# Fitting an antibody to a charged helical surface

How does an antibody grip helices on which charged and greasy side chains sit side by side? This site on a Cereibacter chemotaxis protein mixes arginines and acids with methionine and alanines, so a binder must cover nonpolar surface without stranding charges. All structures and binding effects here are computed, not measured.

Target: MTAQDEMALREVLMRLATRLDRLAAVSLAIEDAVGRNIARAGALGRDAETLQKLDDLVQSLAGLGAYAAALADRVDAHQVIDTRDAKKVVQQRSLLGTLTDIEHDDVDSGIADFF

Starting antibody: VH: QVQLQESGPGLVAPSQSLSITCTVSGFSLTDYDVNWVRQPPGKGLEWLGMIEDGGSTSYNSALKSRLSISKDNSKSQVFLKMNSLHTDDTARYYCARDNGRGFDYWGQGTTVTVSS VL: DIVLTQSPASLSASVGETVTITCRASGNAINFIAWYQQKQGKSPQLLVYYADSLKDGVPSRFSGSGSGTQYSLKINSLQPDDFGSYYCQHTSLYSTFGGGTKLEIK

Folding the sequences together gives this model.
Amino acid sequence: MTAQDEMALREVLMRLATRLDRLAAVSLAIEDAVGRNIARAGALGRDAETLQKLDDLVQSLAGLGAYAAALADRVDAHQVIDTRDAKKVVQQRSLLGTLTDIEHDDVDSGIADFF
Amino acid sequence: QVQLQESGPGLVAPSQSLSITCTVSGFSLTDYDVNWVRQPPGKGLEWLGMIEDGGSTSYNSALKSRLSISKDNSKSQVFLKMNSLHTDDTARYYCARDNGRGFDYWGQGTTVTVSS
Amino acid sequence: DIVLTQSPASLSASVGETVTITCRASGNAINFIAWYQQKQGKSPQLLVYYADSLKDGVPSRFSGSGSGTQYSLKINSLQPDDFGSYYCQHTSLYSTFGGGTKLEIK
């Protein structure tokens, strides 16, 4: 097991919160665009149900994001978790990268300035 | 190591367009988002927009009609275009890498002066 | 869109003092707050992310705190190299910056 497989649990939760919040924002933009097009074409019953499902999606994603951020506030900053098994369940490679990639910060340009 | 460097025209006339290139090294544009920020002389930071690792863009709503961000992953370059320049667009323009938590690396910035 | 109001806009302090800069959000920012230092003539540098997480290599005399609509950056035992401008940022899909705080030597 390497440092690449361990993450601070607080960071895991905040990365998840960030992704959910972005999905909510994208979903809201889609809902707004769909709503404008339906209004111009004259709404049908199925169109109203679709808008309600989009609204439910937006609210759920935003709520999940806020919930994950709230949980992160209650986690000890030093607690770490092994992410090896969790990495295997994410099939979309770009999403996996945003959730689990560990970048070792290079602070050479800033370190001398602080001390 | 991670580096970003902006290259722009320096002086541009009002009503013309601005094009700035951000050349990156030490990381892949397929792995990180890149953001554009400007700072007028003696003033604060203003976020302009961003391009995600997958190519999706988002813009400051006040400037959206004049902005376009694109990239070439194979050349490690991100492009900012701003149309219909005013003298108020005079600023230092930065590109910055976004690691999902904040902007952890910034270019030095390039100064653009909009003047007749 | 979340609007960030920093205070104070300007602050004079001596080496060795402790200062606190505040950032008020117009709505719940859910700890999506980052802090930057910008020295005169230089690019901004990230200090704090997720409201209270210190970027690697940033001295521990810097600390972030807060939740909801109220966030703070605290600098203990000011050093000569700490003088400059400080900005908070809401790190959502559509980022916004606070107006900045200029920290000057007294």

Numbering is sequential along each chain. Binder residues are marked VH or VL, and unmarked ones are the target's. Each variant builds on the running best, initially the starting antibody, and is compared with it.

## The helical face and its rim

What happens with VH Arg101Lys and VL Ile30Leu? The arginine packs and forms a salt bridge with Glu11, near the like-charged Arg15; the isoleucine rests on Ala66 and Ala69.

Result: The modelled interaction gets weaker. No reliable pose emerges, and either swap could be responsible.

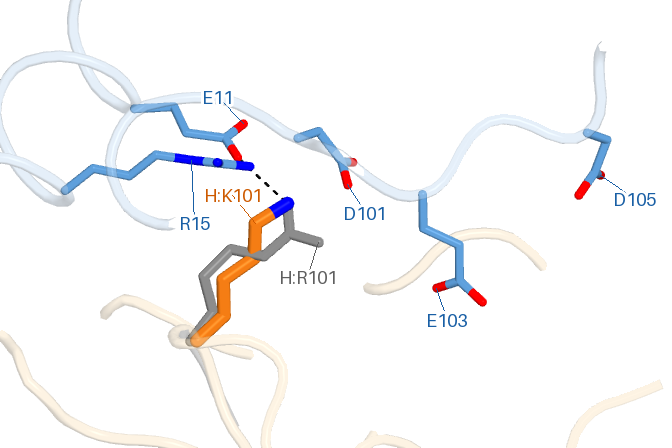
VH Arg101Lys near Glu11 and Arg15, with the old side chain gray, the new one orange and target residues blue. Only one of the repeated predictions is pictured each time, with dashes for its possible hydrogen bonds; only those that persist from model to model count as bonds in the text.

How do VL Phe32Asn and VL Tyr50Met fare? Both rings touch Met14, and the phenylalanine also covers Ala17, Thr18 and Asp21.

Result: This variant is less likely to bind, by the model. Its placement is uncertain, but removing both rings may sacrifice nonpolar packing.

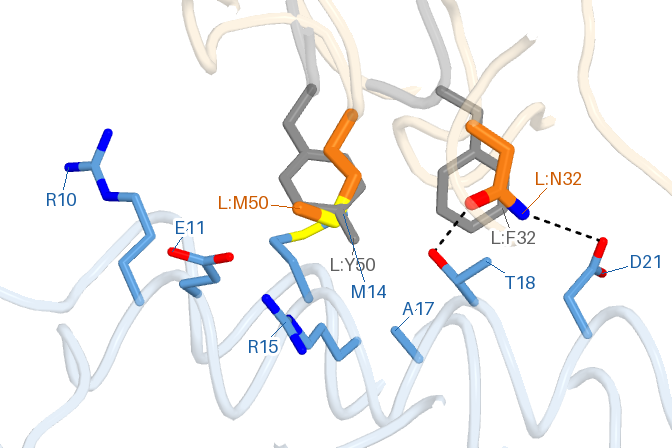
VL Phe32Asn and Tyr50Met around Met14, Thr18 and Asp21.

What does VH Arg101Phe do where the arginine pairs with Glu11?

Result: The swap is predicted to be deleterious, and the pose is unresolved. An uncharged ring cannot form that salt bridge, a plausible cause.

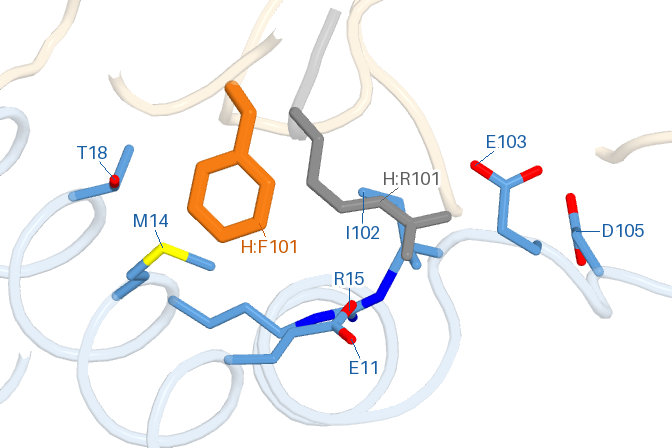
VH Arg101Phe beside Glu11, Met14 and Arg15.

What about VL Tyr49Lys with VL Lys55His? The old residues only graze Glu11 and Asp105, respectively.

Result: The pair is predicted to destabilize the complex. There is no dependable pose, and such faint original contacts do not explain the loss.

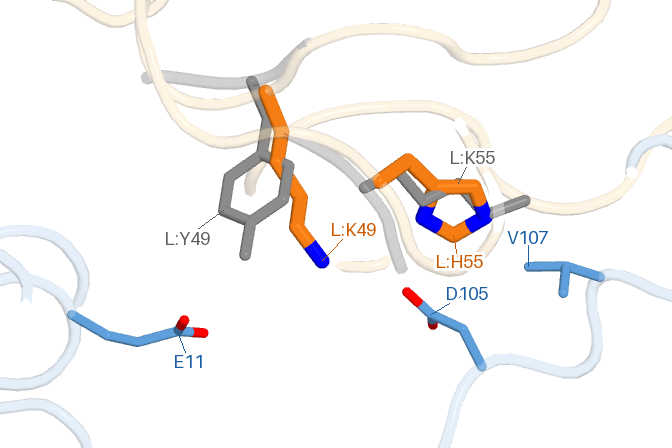
VL Tyr49Lys and Lys55His near Glu11 and Asp105, overlaid on the earlier pose.

How does the site take VH Asp98Gln, VL Lys55Tyr and VL Leu93Glu? The aspartate pairs with Arg22, the lysine brushes Asp105, and the leucine lies against Arg22 and Ala25.

Result: The variant is inferior by the score and cannot be placed reliably. Removing a salt bridge or putting charge on a nonpolar patch could each hurt.

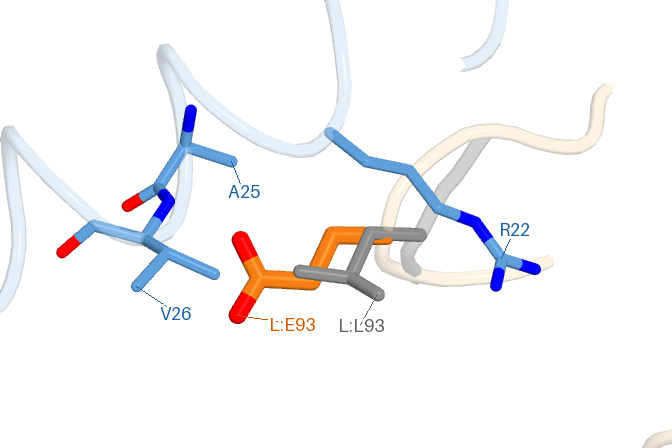
VL Leu93Glu by Arg22, Ala25 and Val26, overlaid on the earlier pose.

What follows from VH Tyr105His and VL Phe32Tyr? The tyrosine skims Asp105, while the phenylalanine spans Met14, Ala17, Thr18 and Asp21.

Result: Predicted binding weakens, with no trustworthy pose. An added hydroxyl may crowd the helix, though the histidine could also be responsible.

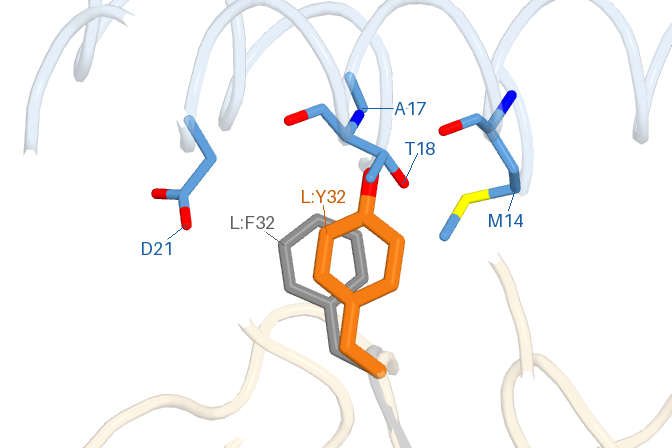
VL Phe32Tyr against Met14, Ala17, Thr18 and Asp21, overlaid on the earlier pose.

And VH Asn99Glu, VH Gly100Ala and VL Tyr50Gly together? The first two positions lightly touch Asp105 and Thr18, respectively, and the tyrosine leans on Met14.

Result: The trio is predicted to be deleterious. The pose is unclear; lost packing on Met14 and a new acid near Asp105 are both possible causes.

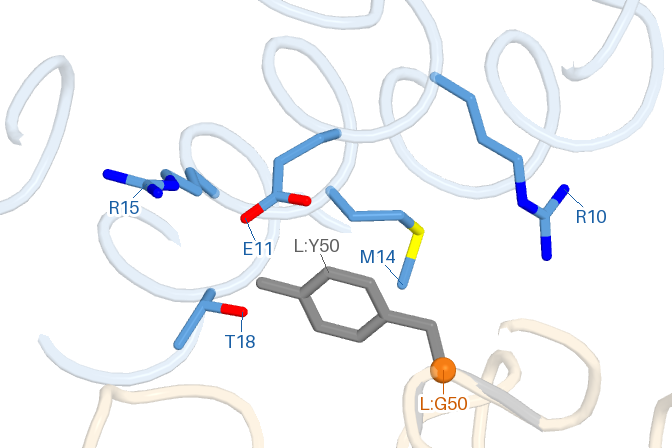
VL Tyr50Gly near Met14 and Thr18, overlaid on the earlier pose.

## Around Arg10, Glu11 and Asp105

What does VH Arg101Lys do alone, at the salt bridge to Glu11?

Result: It is predicted to be neutral and is not kept. Lysine retains the bridge and stays near Arg15, while VL Asp52 comes close to the like-charged Asp73. Either positive side chain seems to serve, casting suspicion on VL Ile30Leu in the first variant.

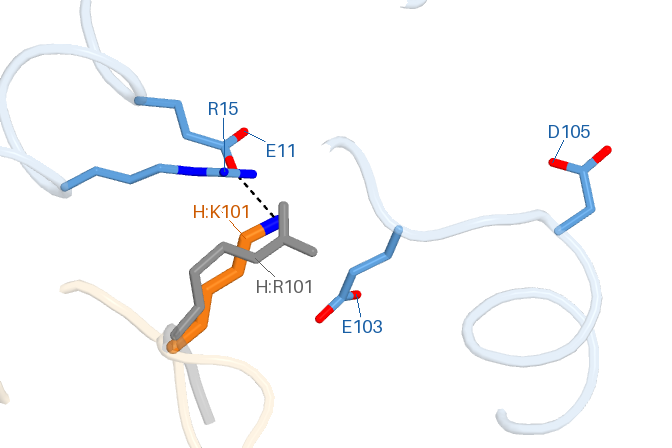
VH Arg101Lys with Glu11 and Arg15.

What if VH Arg101Lys joins VL Tyr50Trp and VL Asp52Gln? The old residues pair with Glu11, pack on Met14 and pair with Arg10, respectively.

Result: The modelled interaction gets stronger, and all three swaps enter the running best. In a shifted pose, the tryptophan covers Glu11, Met14 and Arg15 and hydrogen-bonds to Thr18, with a backbone hydrogen bond to Arg10. VL Gln52 packs on Arg10, VL Ser53 hydrogen-bonds to it, and the lysine still pairs with Glu11. The broader ring plausibly helps, though the swaps share the credit.

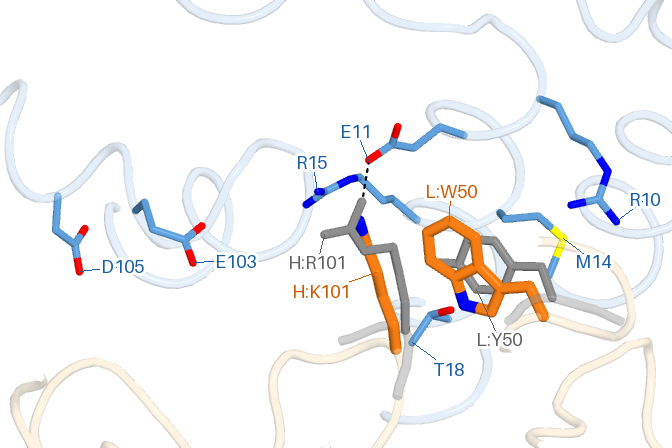
VL Tyr50Trp and VH Arg101Lys among Arg10, Glu11, Met14, Arg15 and Thr18.

How do VH Asp31Ser and VL Lys55Leu compare? The aspartate sits near the like-charged Asp105; the lysine now has no lasting target contact.

Result: Predicted binding is about the same, so neither is kept. The serine just reaches His104 and the leucine makes no stable contact, suggesting that this peripheral repulsion costs little.

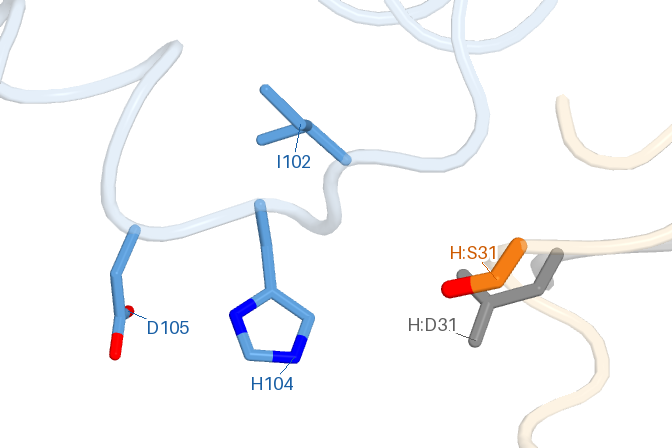
VH Asp31Ser near Ile102, His104 and Asp105.

## Around Asp21 and Arg22

What comes of VH Glu52Asn with VH Ser58Ala? The glutamate grazes Arg22, and the serine has no persistent target contact.

Result: The pair is predicted to stabilize the complex and is carried forward. Neither new residue holds the target, but the pose shifts: VH Asp98 gains a salt bridge to Arg22, VL Thr91 a backbone hydrogen bond to it, and VL Ser92 a hydrogen bond to Asp21. The benefit is probably indirect.

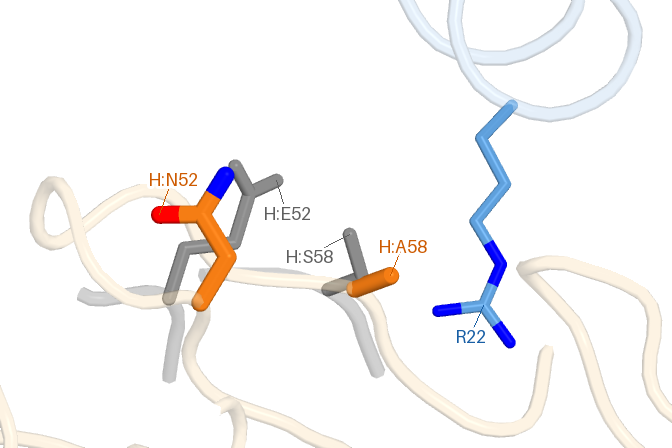
VH Glu52Asn and Ser58Ala, shown with Arg22.

What does VL Phe32Leu do where the ring meets Met14, Ala17, Thr18 and Asp21?

Result: This variant is far more likely to bind, by the model, and becomes the running best. Leucine packs only on Thr18 and Asp21, VL Ile30 gains packing on Asp21, and VL Thr91 loses its bond to Arg22. A smaller side chain that remains nonpolar may let the loop settle better against the helix.

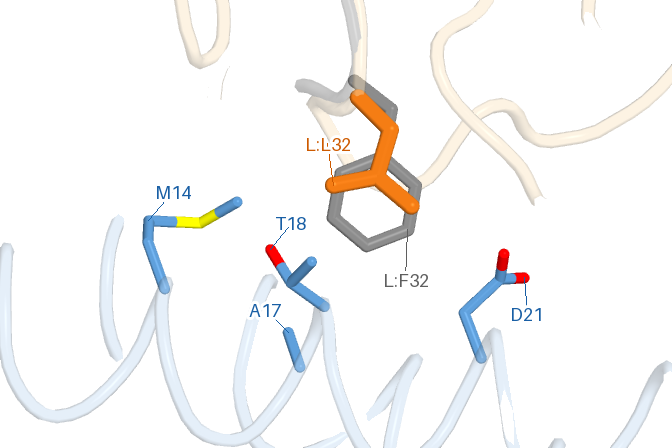
VL Phe32Leu beside Met14, Ala17, Thr18 and Asp21.

## The VL loops along the helices

What changes with VL Ser53Thr, where the serine hydrogen-bonds to Arg10?

Result: The modelled interaction is essentially unchanged, and serine stays. Threonine makes the same bond, so its extra methyl apparently adds little.

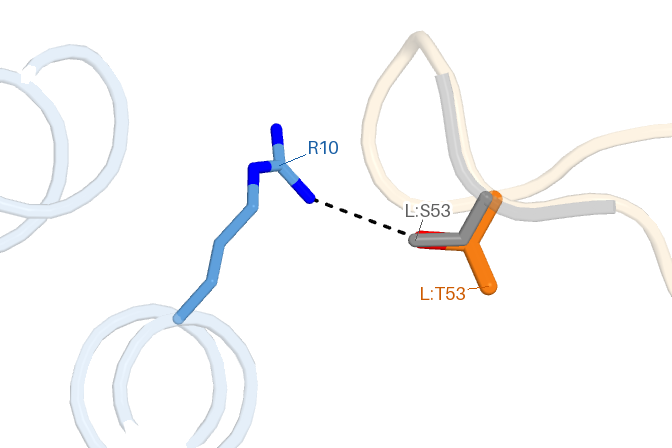
VL Ser53Thr next to Arg10.

How does VL Trp50Tyr fare? The tryptophan packs on Glu11, Met14 and Arg15 and bonds to Arg10 and Thr18.

Result: The variant is far inferior by the score. The pose shifts, leaving tyrosine without a stable target contact. The links from VH Lys101 to Asp101, VL Ser53 to Arg10 and VL Leu93 to Arg22 also disappear. Tyrosine reached Met14 in the starting antibody, but this arrangement seems to depend on tryptophan as an anchor.

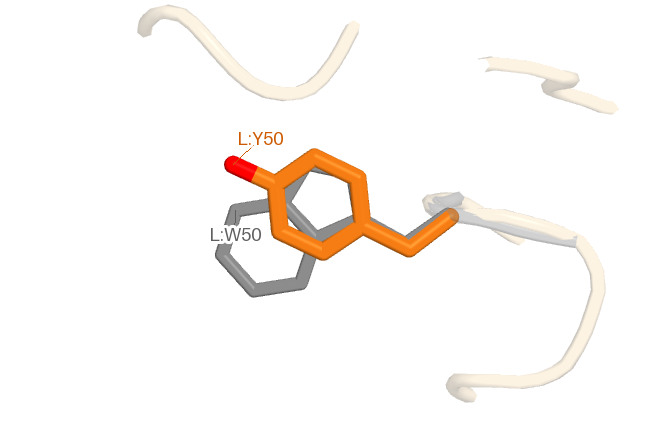
VL Trp50Tyr, with the earlier binder overlaid on the variant's pose and no target residue within drawing range.

What about VL Ile30Phe, where isoleucine lies against Asp21 and Ala66?

Result: The swap is predicted to destabilize the complex and is dropped. Phenylalanine keeps Ala66 but loses Asp21, although VL Thr91 regains its bond to Arg22. Given the earlier leucine variant, isoleucine's particular shape may matter.

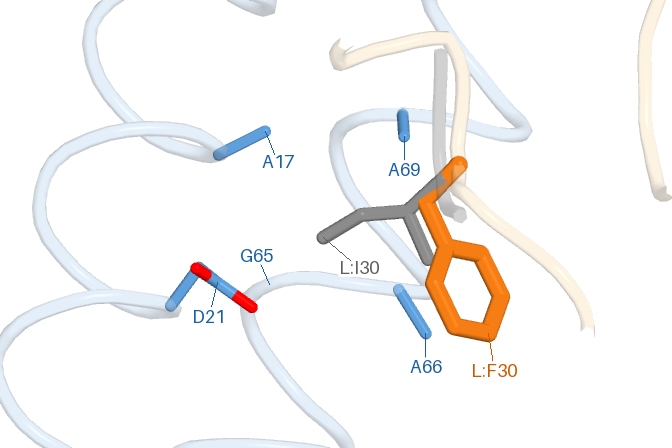
VL Ile30Phe near Asp21, Ala66 and Ala69.

## The whole interface

The overall best carries VH Glu52Asn, Ser58Ala and Arg101Lys with VL Phe32Leu, Tyr50Trp and Asp52Gln. It is far more likely to bind than the start, by the model, though confidence in its interface is only moderate.

Final antibody: VH: QVQLQESGPGLVAPSQSLSITCTVSGFSLTDYDVNWVRQPPGKGLEWLGMINDGGSTAYNSALKSRLSISKDNSKSQVFLKMNSLHTDDTARYYCARDNGKGFDYWGQGTTVTVSS VL: DIVLTQSPASLSASVGETVTITCRASGNAINLIAWYQQKQGKSPQLLVYWAQSLKDGVPSRFSGSGSGTQYSLKINSLQPDDFGSYYCQHTSLYSTFGGGTKLEIK

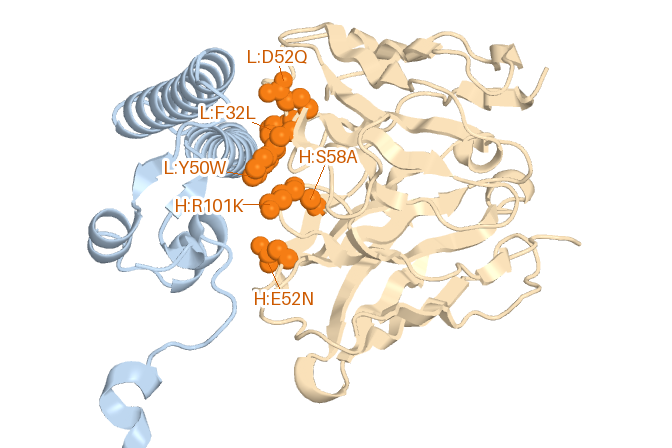
The final complex, with the target pale blue, the binder pale orange and changed side chains as orange spheres.

The predictions favor tryptophan at VL 50 across Glu11, Met14 and Arg15, leucine at VL 32 on Thr18 and Asp21, and isoleucine at VL 30 between Asp21 and Ala66. They also favor a positive side chain at VH 101 for Glu11 and accept either serine or threonine at VL 53 for Arg10.

Other modelled contacts are less directly tested: VH Asp33 pairs with Arg22, VL Asn31 and Ser92 hydrogen-bond to Asp73 and Asp21, respectively, and VL Leu93 covers Arg22, Ala25 and Val26. The predictions argue against phenylalanine at VH 101, VL 30 or VL 32, and strongly against shrinking the VL 50 tryptophan to tyrosine.